Researcher: A tryptophan stands out among the lysines and leucines on one face of the target, a ribonuclease from the Patescibacteria group, possibly a single domain of it.

Target: MKSREKYIVGVDEVGRGPLAGPVTVGVVVCDEKIYKKLFRNKKLPPVGKDSKKLKEKDREKFAKVLELLKKEGKISFSINHVANTIIDTKGISFAIGKAMRDGFKKLKLKPKTCEVLLDGGLKAPIEYKQKTIIRGDEKERIIAWASILAKVSRDKLMVKMAKKYPKYSLEVHKGYGTAKHRLAIQKYGISRVHRLSFCKSIDFNSIIV

Starting minibinder, 68 residues: MTEKERLRRRREQAQRTVSEVVAIYYQLMAEHERNPGDLALQQAVYAVAAIHGVLFEELERLRAEEAR

Predicted structure:
């Protein structure tokens, strides 16, 4: 028997770039046997470049299938949000790390039994066997699933926030710095859910001398 | 509740899950027919088909166990 880890873990973040709202990390876990069936099956097409470009309704349908797969005990996952206040206090990289550590804790992951596959520039705690994969959500299906779950959860949270802060159209742009969002900030200022550290140039530009 | 009743309940849940996954598969397939060039949607359809296979294998195992 190979000395490989018993569990494979996929990790991705959503919401690194927005001007408002939390950053979110998805963590997906399955045992090695399930991993081979779902992610290394030769009959499945490769993960595509546009896995994150699912329409919102289709992404939600796929996330429901993943919830059903979890209910049947075939995968576990966690979705972890870290608020804009922590981003402003400790920075975006710390906030992503905290969201990931919280997820690992919730899932009770153990370094000796896990191999962690991470998107882009993400790093797990050093004690974990890990591989960071550039464009991992296009190359590893388990990373793509983590991304989808995080995206669905964050988008729902942003829609809920939009009801409390209706002036900014958060339900449309999900907090990202679109022209519409930046104009609303110039007109109305920032709100309590905006990332102060991300918005300073916009606030400066909106000041009338 | 007897062991036979527990097994029946588990098999019934697995059947409901498979039925829900199949329904979602065909919803995504219908959208795919309207958008044949959408590669992300195509990959989602294939992924759901693979998930169905795993869940159906479990259902078949529970059916065999229940039949004993």
């Amino acid at each position: 028997m190979k000395s490989r880890e018993k569990y494979i873990v996929g990790v991705d973040e959503v919401g690194r770039g927005p001007l408002a709202g939390p950053v979110t990390v998805g963590v997906v876990v399955c045992d090695e046997k399930i991993y081979k069936k779902l992610f290394r099956n030769k009959k499945l097409p490769p993960v595509g470049k546009d896995s994150k470009k699912l329409k919102e309704k289709d992404r939600e349908k796929f996330a429901k299938v993943l919830e059903l797969l979890k209910k049947e005990g075939k995968i576990s996952f966690s979705i972890n949000h870290v608020a804009n206040t922590i981003i402003d206090t400790k920075g975006i990289s710390f906030a992503i790390g905290k969201a990931m550590r919280d997820g690992f804790k919730k899932l009770k992951l153990k370094p000796k039994t896990c191999e962690v596959l991470l998107d882009g520039g993400l790093k797990a705690p050093i004690e974990y066997k890990q591989k960071t994969i550039i464009r991992g959500d296009e190359k590893e299906r388990i990373i793509a699933w983590a991304s989808i779950l995080a995206k669905v959860s964050r988008d729902k949270l942003m829609v809920k926030m939009a009801k409390k802060y209706p002036k900014y159209s958060l339900e449309v742009h999900k907090g990202y710095g679109t022209a519409k969002h930046r104009l609303a900030i110039q007109k109305y200022g920032i709100s309590r859910v905006h990332r102060l550290s991300f918005c300073k140039s916009i606030d400066f530009n909106s000041i009338i001398v | 509740m007897t062991e036979k009743e527990r097994l029946r309940r588990r098999r019934e849940q697995a059947q409901r899950t498979v039925s829900e996954v199949v329904a979602i598969y065909y919803q995504l397939m219908a959208e795919h027919e309207r958008n044949p060039g959408d590669l992300a949607l195509q990959q989602a359809v294939y992924a759901v088909a693979a998930i169905h296979g795993v869940l159906f294998e479990e259902l078949e195992r529970l059916r065999a166990e229940e039949a004993r």

Modeller: Every structure and binding outcome here is computed, not measured. The starting design has no reliable pose, so its contacts are unknown.

Researcher: Could A40K+Q43M+A44Y, in the binder's second helix, weaken the interaction?

Modeller: Yes, it likely weakens it. All three side chains grow, but the pose stays uncertain and offers no explanation.

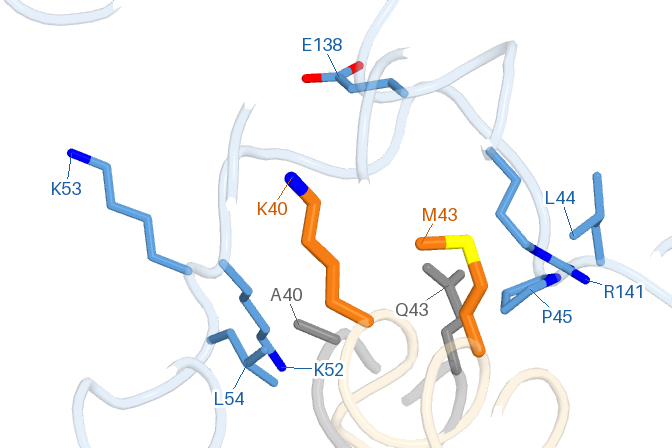
Q43M and A40K with target P45, K53, L54 and R141; old side chains are gray, new ones orange and target residues blue. Here and below, any dashes link polar atoms that lie close in one sampled model; only those that persist from model to model count as bonds in the text.

Researcher: Does Q27S+E31D+L55K, spread over both helices, hurt binding?

Modeller: Yes, it is predicted to hurt. Two polar side chains shorten and a leucine becomes charged, but there are no dependable contacts to interpret.

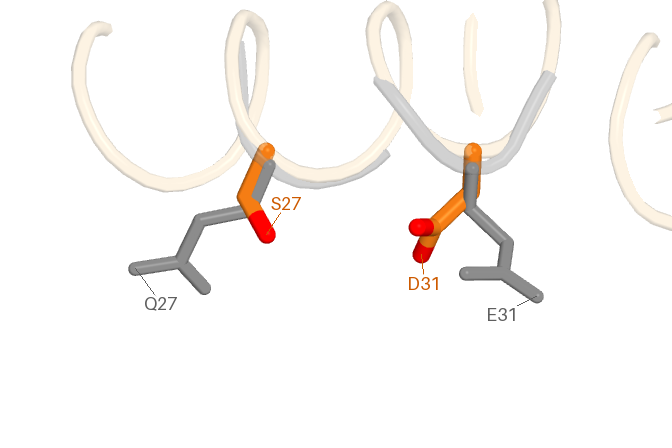
E31D and Q27S in an overlay, with no target residue near enough to draw.

Researcher: What would you expect from Y46G, in the second helix?

Modeller: Probably weaker binding, again without a settled pose. Glycine's flexibility may destabilize the helix.

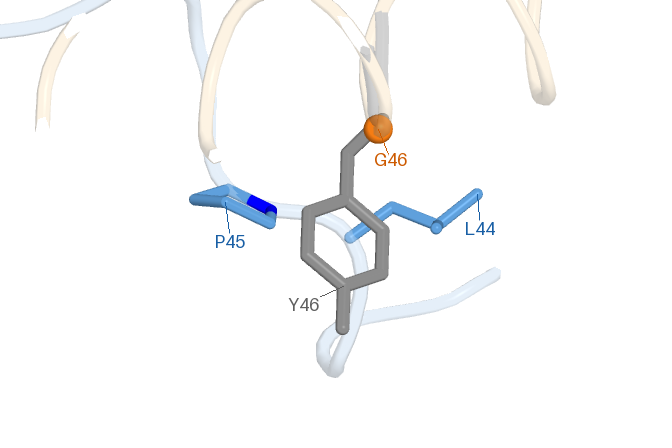
Y46G with target L44 and P45.

Researcher: Could A50I, one turn further along, weaken the interaction?

Modeller: Unlikely; it should strengthen it, and this mutant becomes the running best. A credible pose emerges, with I50 against target L38 and L44. The extra hydrophobic surface may help seat the helix in this sequence.

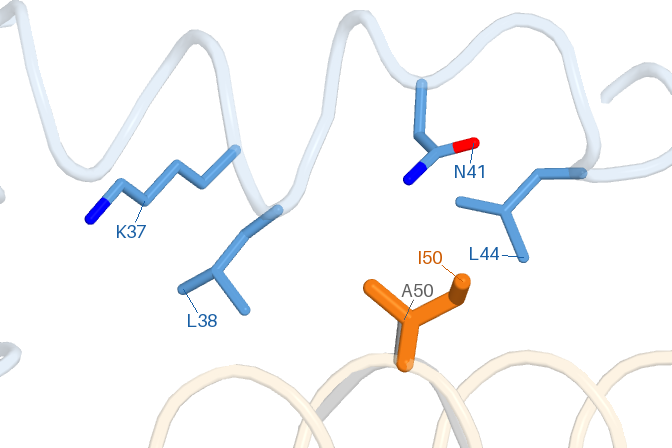
A50I with target K37, L38, N41 and L44.

Researcher: In that pose, binder Q43 hydrogen-bonds to the backbone of target P46 and touches V47. Does Q43L hurt binding?

Modeller: Yes, predicted binding falls. Leucine rests on target P45, and binder V54 loses contact with target K37. Leucine's side chain cannot hydrogen-bond, which may matter beside this target loop.

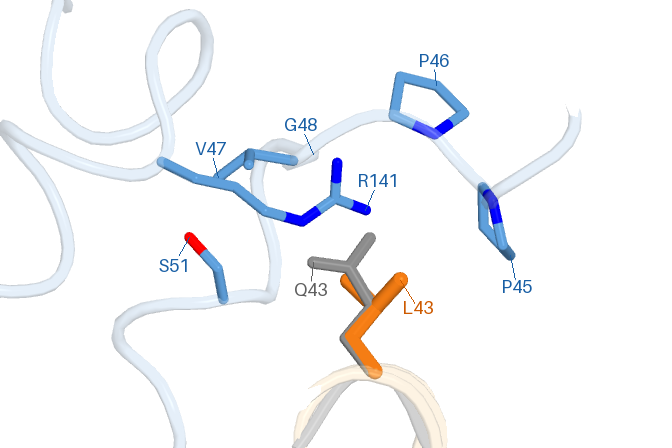
Q43L with target P45, P46, V47 and R141.

Researcher: Next to Q43, binder A44 meets target L54, and binder V48 meets target F62 and V65. What would you expect from Q43M+A44D+V48A?

Modeller: Probably much weaker binding, and the pose becomes unreliable. Losing a hydrogen bond, placing charge against leucine and shrinking a hydrophobic contact could each contribute.

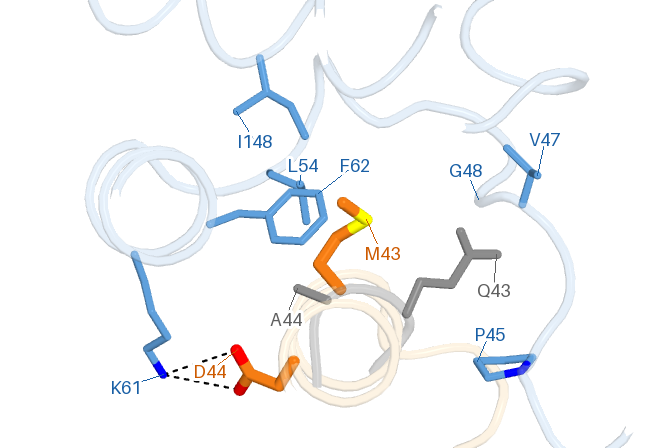
Q43M and A44D with target P45, V47, L54 and F62.

Researcher: Binder D38, in the loop between the helices, only grazes target K55. Could D38S weaken the interaction?

Modeller: Yes, it likely weakens it greatly, leaving no trustworthy pose. So faint a contact hardly explains that. Aspartate might stabilize the start of the second helix or offer attraction to this lysine-rich face.

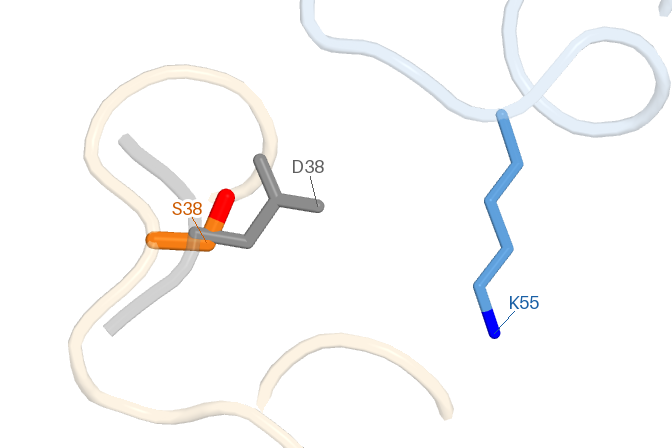
D38S with target K55.

Researcher: Binder L41, early in the second helix, lies against target D58. Does L41I hurt binding?

Modeller: Yes, it is predicted to, and the pose turns uncertain. The two residues are the same size, so shape may matter: isoleucine branches nearer the backbone and suits helices less well.

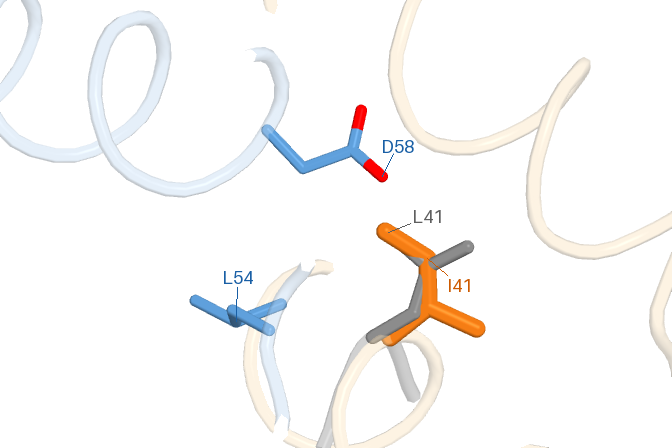
L41I with target L54 and D58.

Researcher: Further along, binder I51 touches target V65, L69 and W145, and binder L55 touches target L69 and E72. What would you expect from L41N+I51V+L55R?

Modeller: Probably far weaker binding, with no clear pose. All three replacements reduce hydrophobic character at the interface, a plausible cause, though their effects cannot be separated.

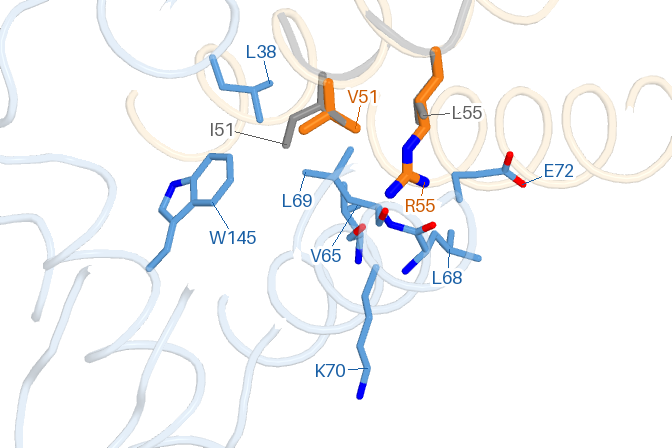
I51V and L55R overlaid on the earlier pose, with target V65, L69, E72 and W145.

Researcher: Binder S19 has no steady contact, E31 sits near the like-charged target D58, and I50 leans on target L38 and L44. Could S19N+E31A+I50A weaken the interaction?

Modeller: Yes, it likely weakens it sharply, and the pose is no longer dependable. Undoing the replacement that first brought a pose may contribute, but two other positions change too.

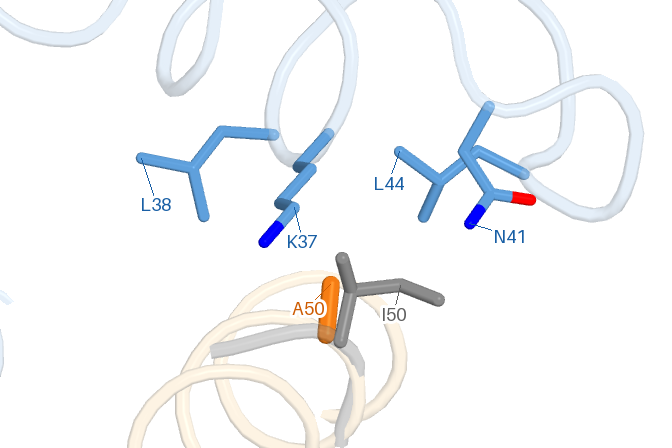
I50A overlaid on the earlier pose, with target L38 and L44.

Researcher: Binder A47, midway along the second helix, touches target F62. Does A47D hurt binding?

Modeller: No, it is predicted to help greatly, making this mutant the running best. D47 keeps the F62 contact, forms a salt bridge with target R141, and both touches and hydrogen-bonds to target W145. Binder A40 gains contact with target K53, and binder Q43 reaches target R141 while losing its bond to P46. An arginine and a tryptophan's ring NH both suit a carboxylate, which probably explains why charge works beside a hydrophobic patch.

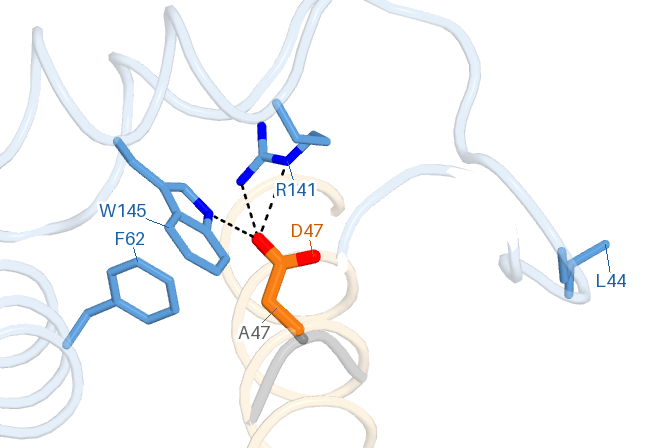
A47D with target F62, R141 and W145.

Researcher: Binder L28 now rests on target D58 and K61, while binder E57 and E58 form salt bridges with target K37 and K74, respectively. What would you expect from L28A+E57Q+E58P?

Modeller: Probably much weaker binding. The binder adopts another pose, with Q57 bonding to the backbone of target K187 and touching Y188; A28 and P58 have no steady partners. Lost salt bridges, lost packing and a helix-disrupting proline are all possible causes.

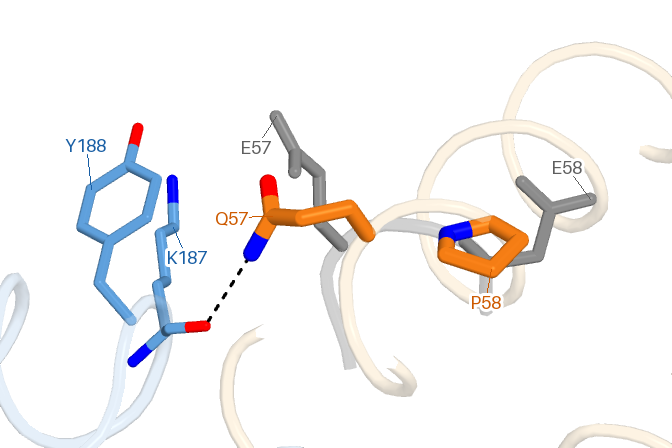
E57Q and E58P in an overlay, with target K187 and Y188.

Researcher: In the binder's first helix, E20 touches target L68, I24 touches target K61, K64 and V65, and E31 pairs with target K55 near D58. Could E20R+I24F+E31Q weaken the interaction?

Modeller: Yes, it likely weakens it greatly. The pose changes, and none of the new residues holds a contact. Removing two acids and adding arginine may suit this basic face poorly, and phenylalanine may be too bulky.

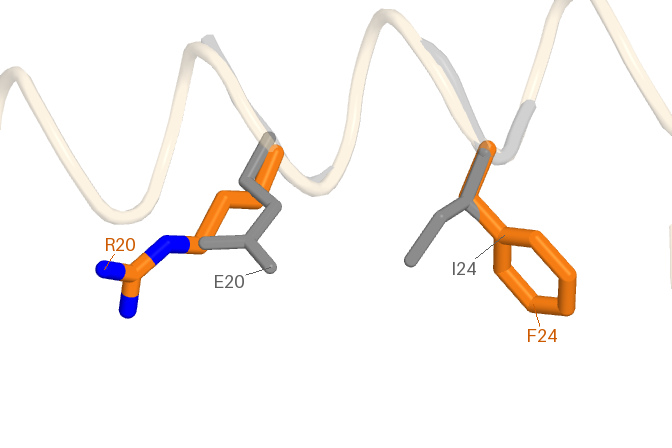
I24F and E20R in an overlay, with no target residue near enough to draw.

Researcher: Binder A40 nestles against target K53 and L54. Does A40Q hurt binding?

Modeller: Yes, the predicted loss is large. Glutamine hydrogen-bonds to target S51 and touches K52 and L54, but no longer K53. Despite the added bond, a longer side chain probably fits poorly against this loop.

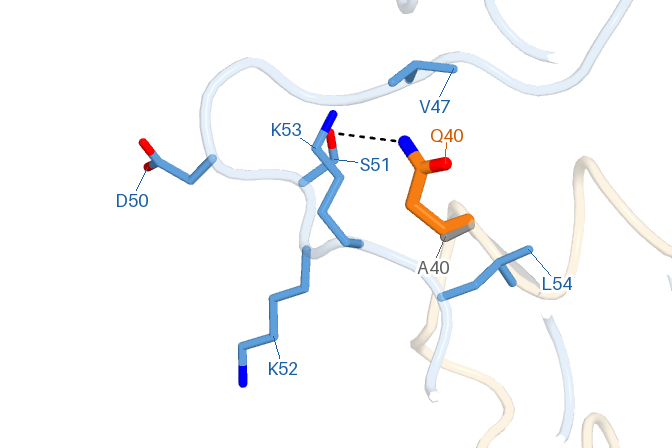
A40Q with target S51, K52, K53 and L54.

Researcher: Binder L7 and Y26, in the first helix, have no steady contacts, and I50 now touches only target L38. What would you expect from L7I+Y26D+I50A?

Modeller: Probably stronger binding, so this mutant becomes the running best. A50 still reaches target L38, I7 and D26 have no steady partners, and binder L41 loses contact with target D58. Those contacts do not explain the gain, and no single replacement can take the credit. With D47 present, bulk at position 50 may be unnecessary.

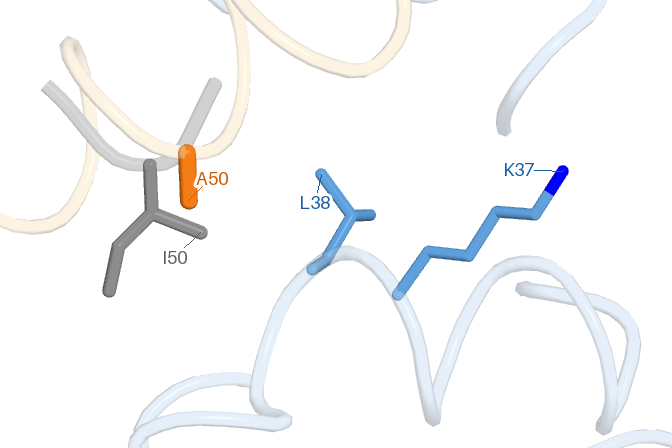
I50A with target K37 and L38.

Researcher: Binder L41 now lies against target L54. Could L41E weaken the interaction?

Modeller: Yes, it likely weakens it. Glutamate touches target L54 and D58, bringing two negative charges together. Repulsion is plausible, though the isoleucine mutant suggests leucine's shape also matters.

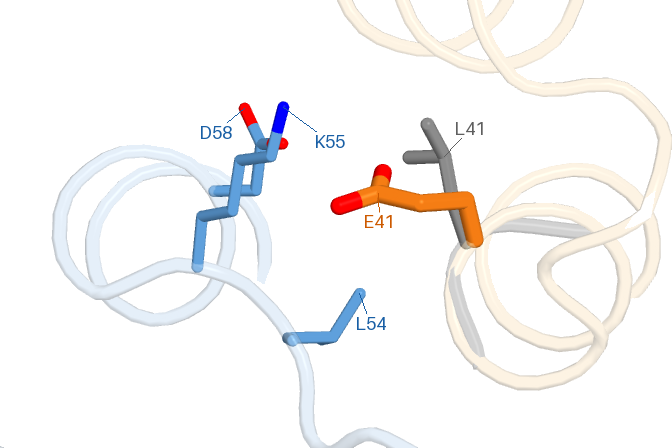
L41E with target L54, K55 and D58.

Researcher: Which design comes out best overall?

Modeller: The one carrying L7I+Y26D+A47D, with position 50 back to alanine. Its modelled interface is confident, and its predicted binding is far better than the start's.

Final design: MTEKERIRRRREQAQRTVSEVVAIYDQLMAEHERNPGDLALQQAVYDVAAIHGVLFEELERLRAEEAR

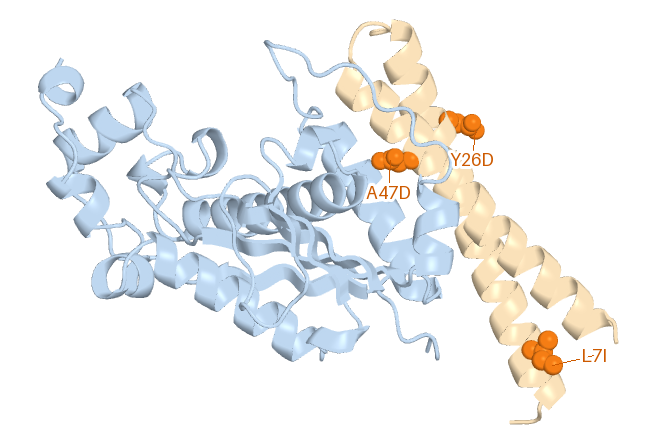
The final complex, with the target pale blue, the binder pale orange and side chains that differ from the start as orange spheres.

Researcher: What does this target want from a binder?

Modeller: The predictions favor aspartate at binder position 47, pairing with target R141 and W145, with Q43 also hydrogen-bonding to R141. Around it they favor hydrophobic side chains: binder A44, V48, I51 and L55 cover target L54, F62, V65 and L69, while binder I24 and L28 pack along the target helix bearing K61. Binder E31, E57 and E58 meet target K55, K37 and K74, respectively. Apart from positions 43 and 47, these preferences rest on modelled contacts and combined replacements.

Single replacements support keeping a small residue at binder position 40, leucine at 41, aspartate at 38 and glutamine at 43, while position 50 can be alanine once D47 is present. The predictions argue against lengthening residue 40, placing an acid at 41 near target D58 and, less certainly, putting glycine or proline in the second helix or removing the acids that face the target's lysines.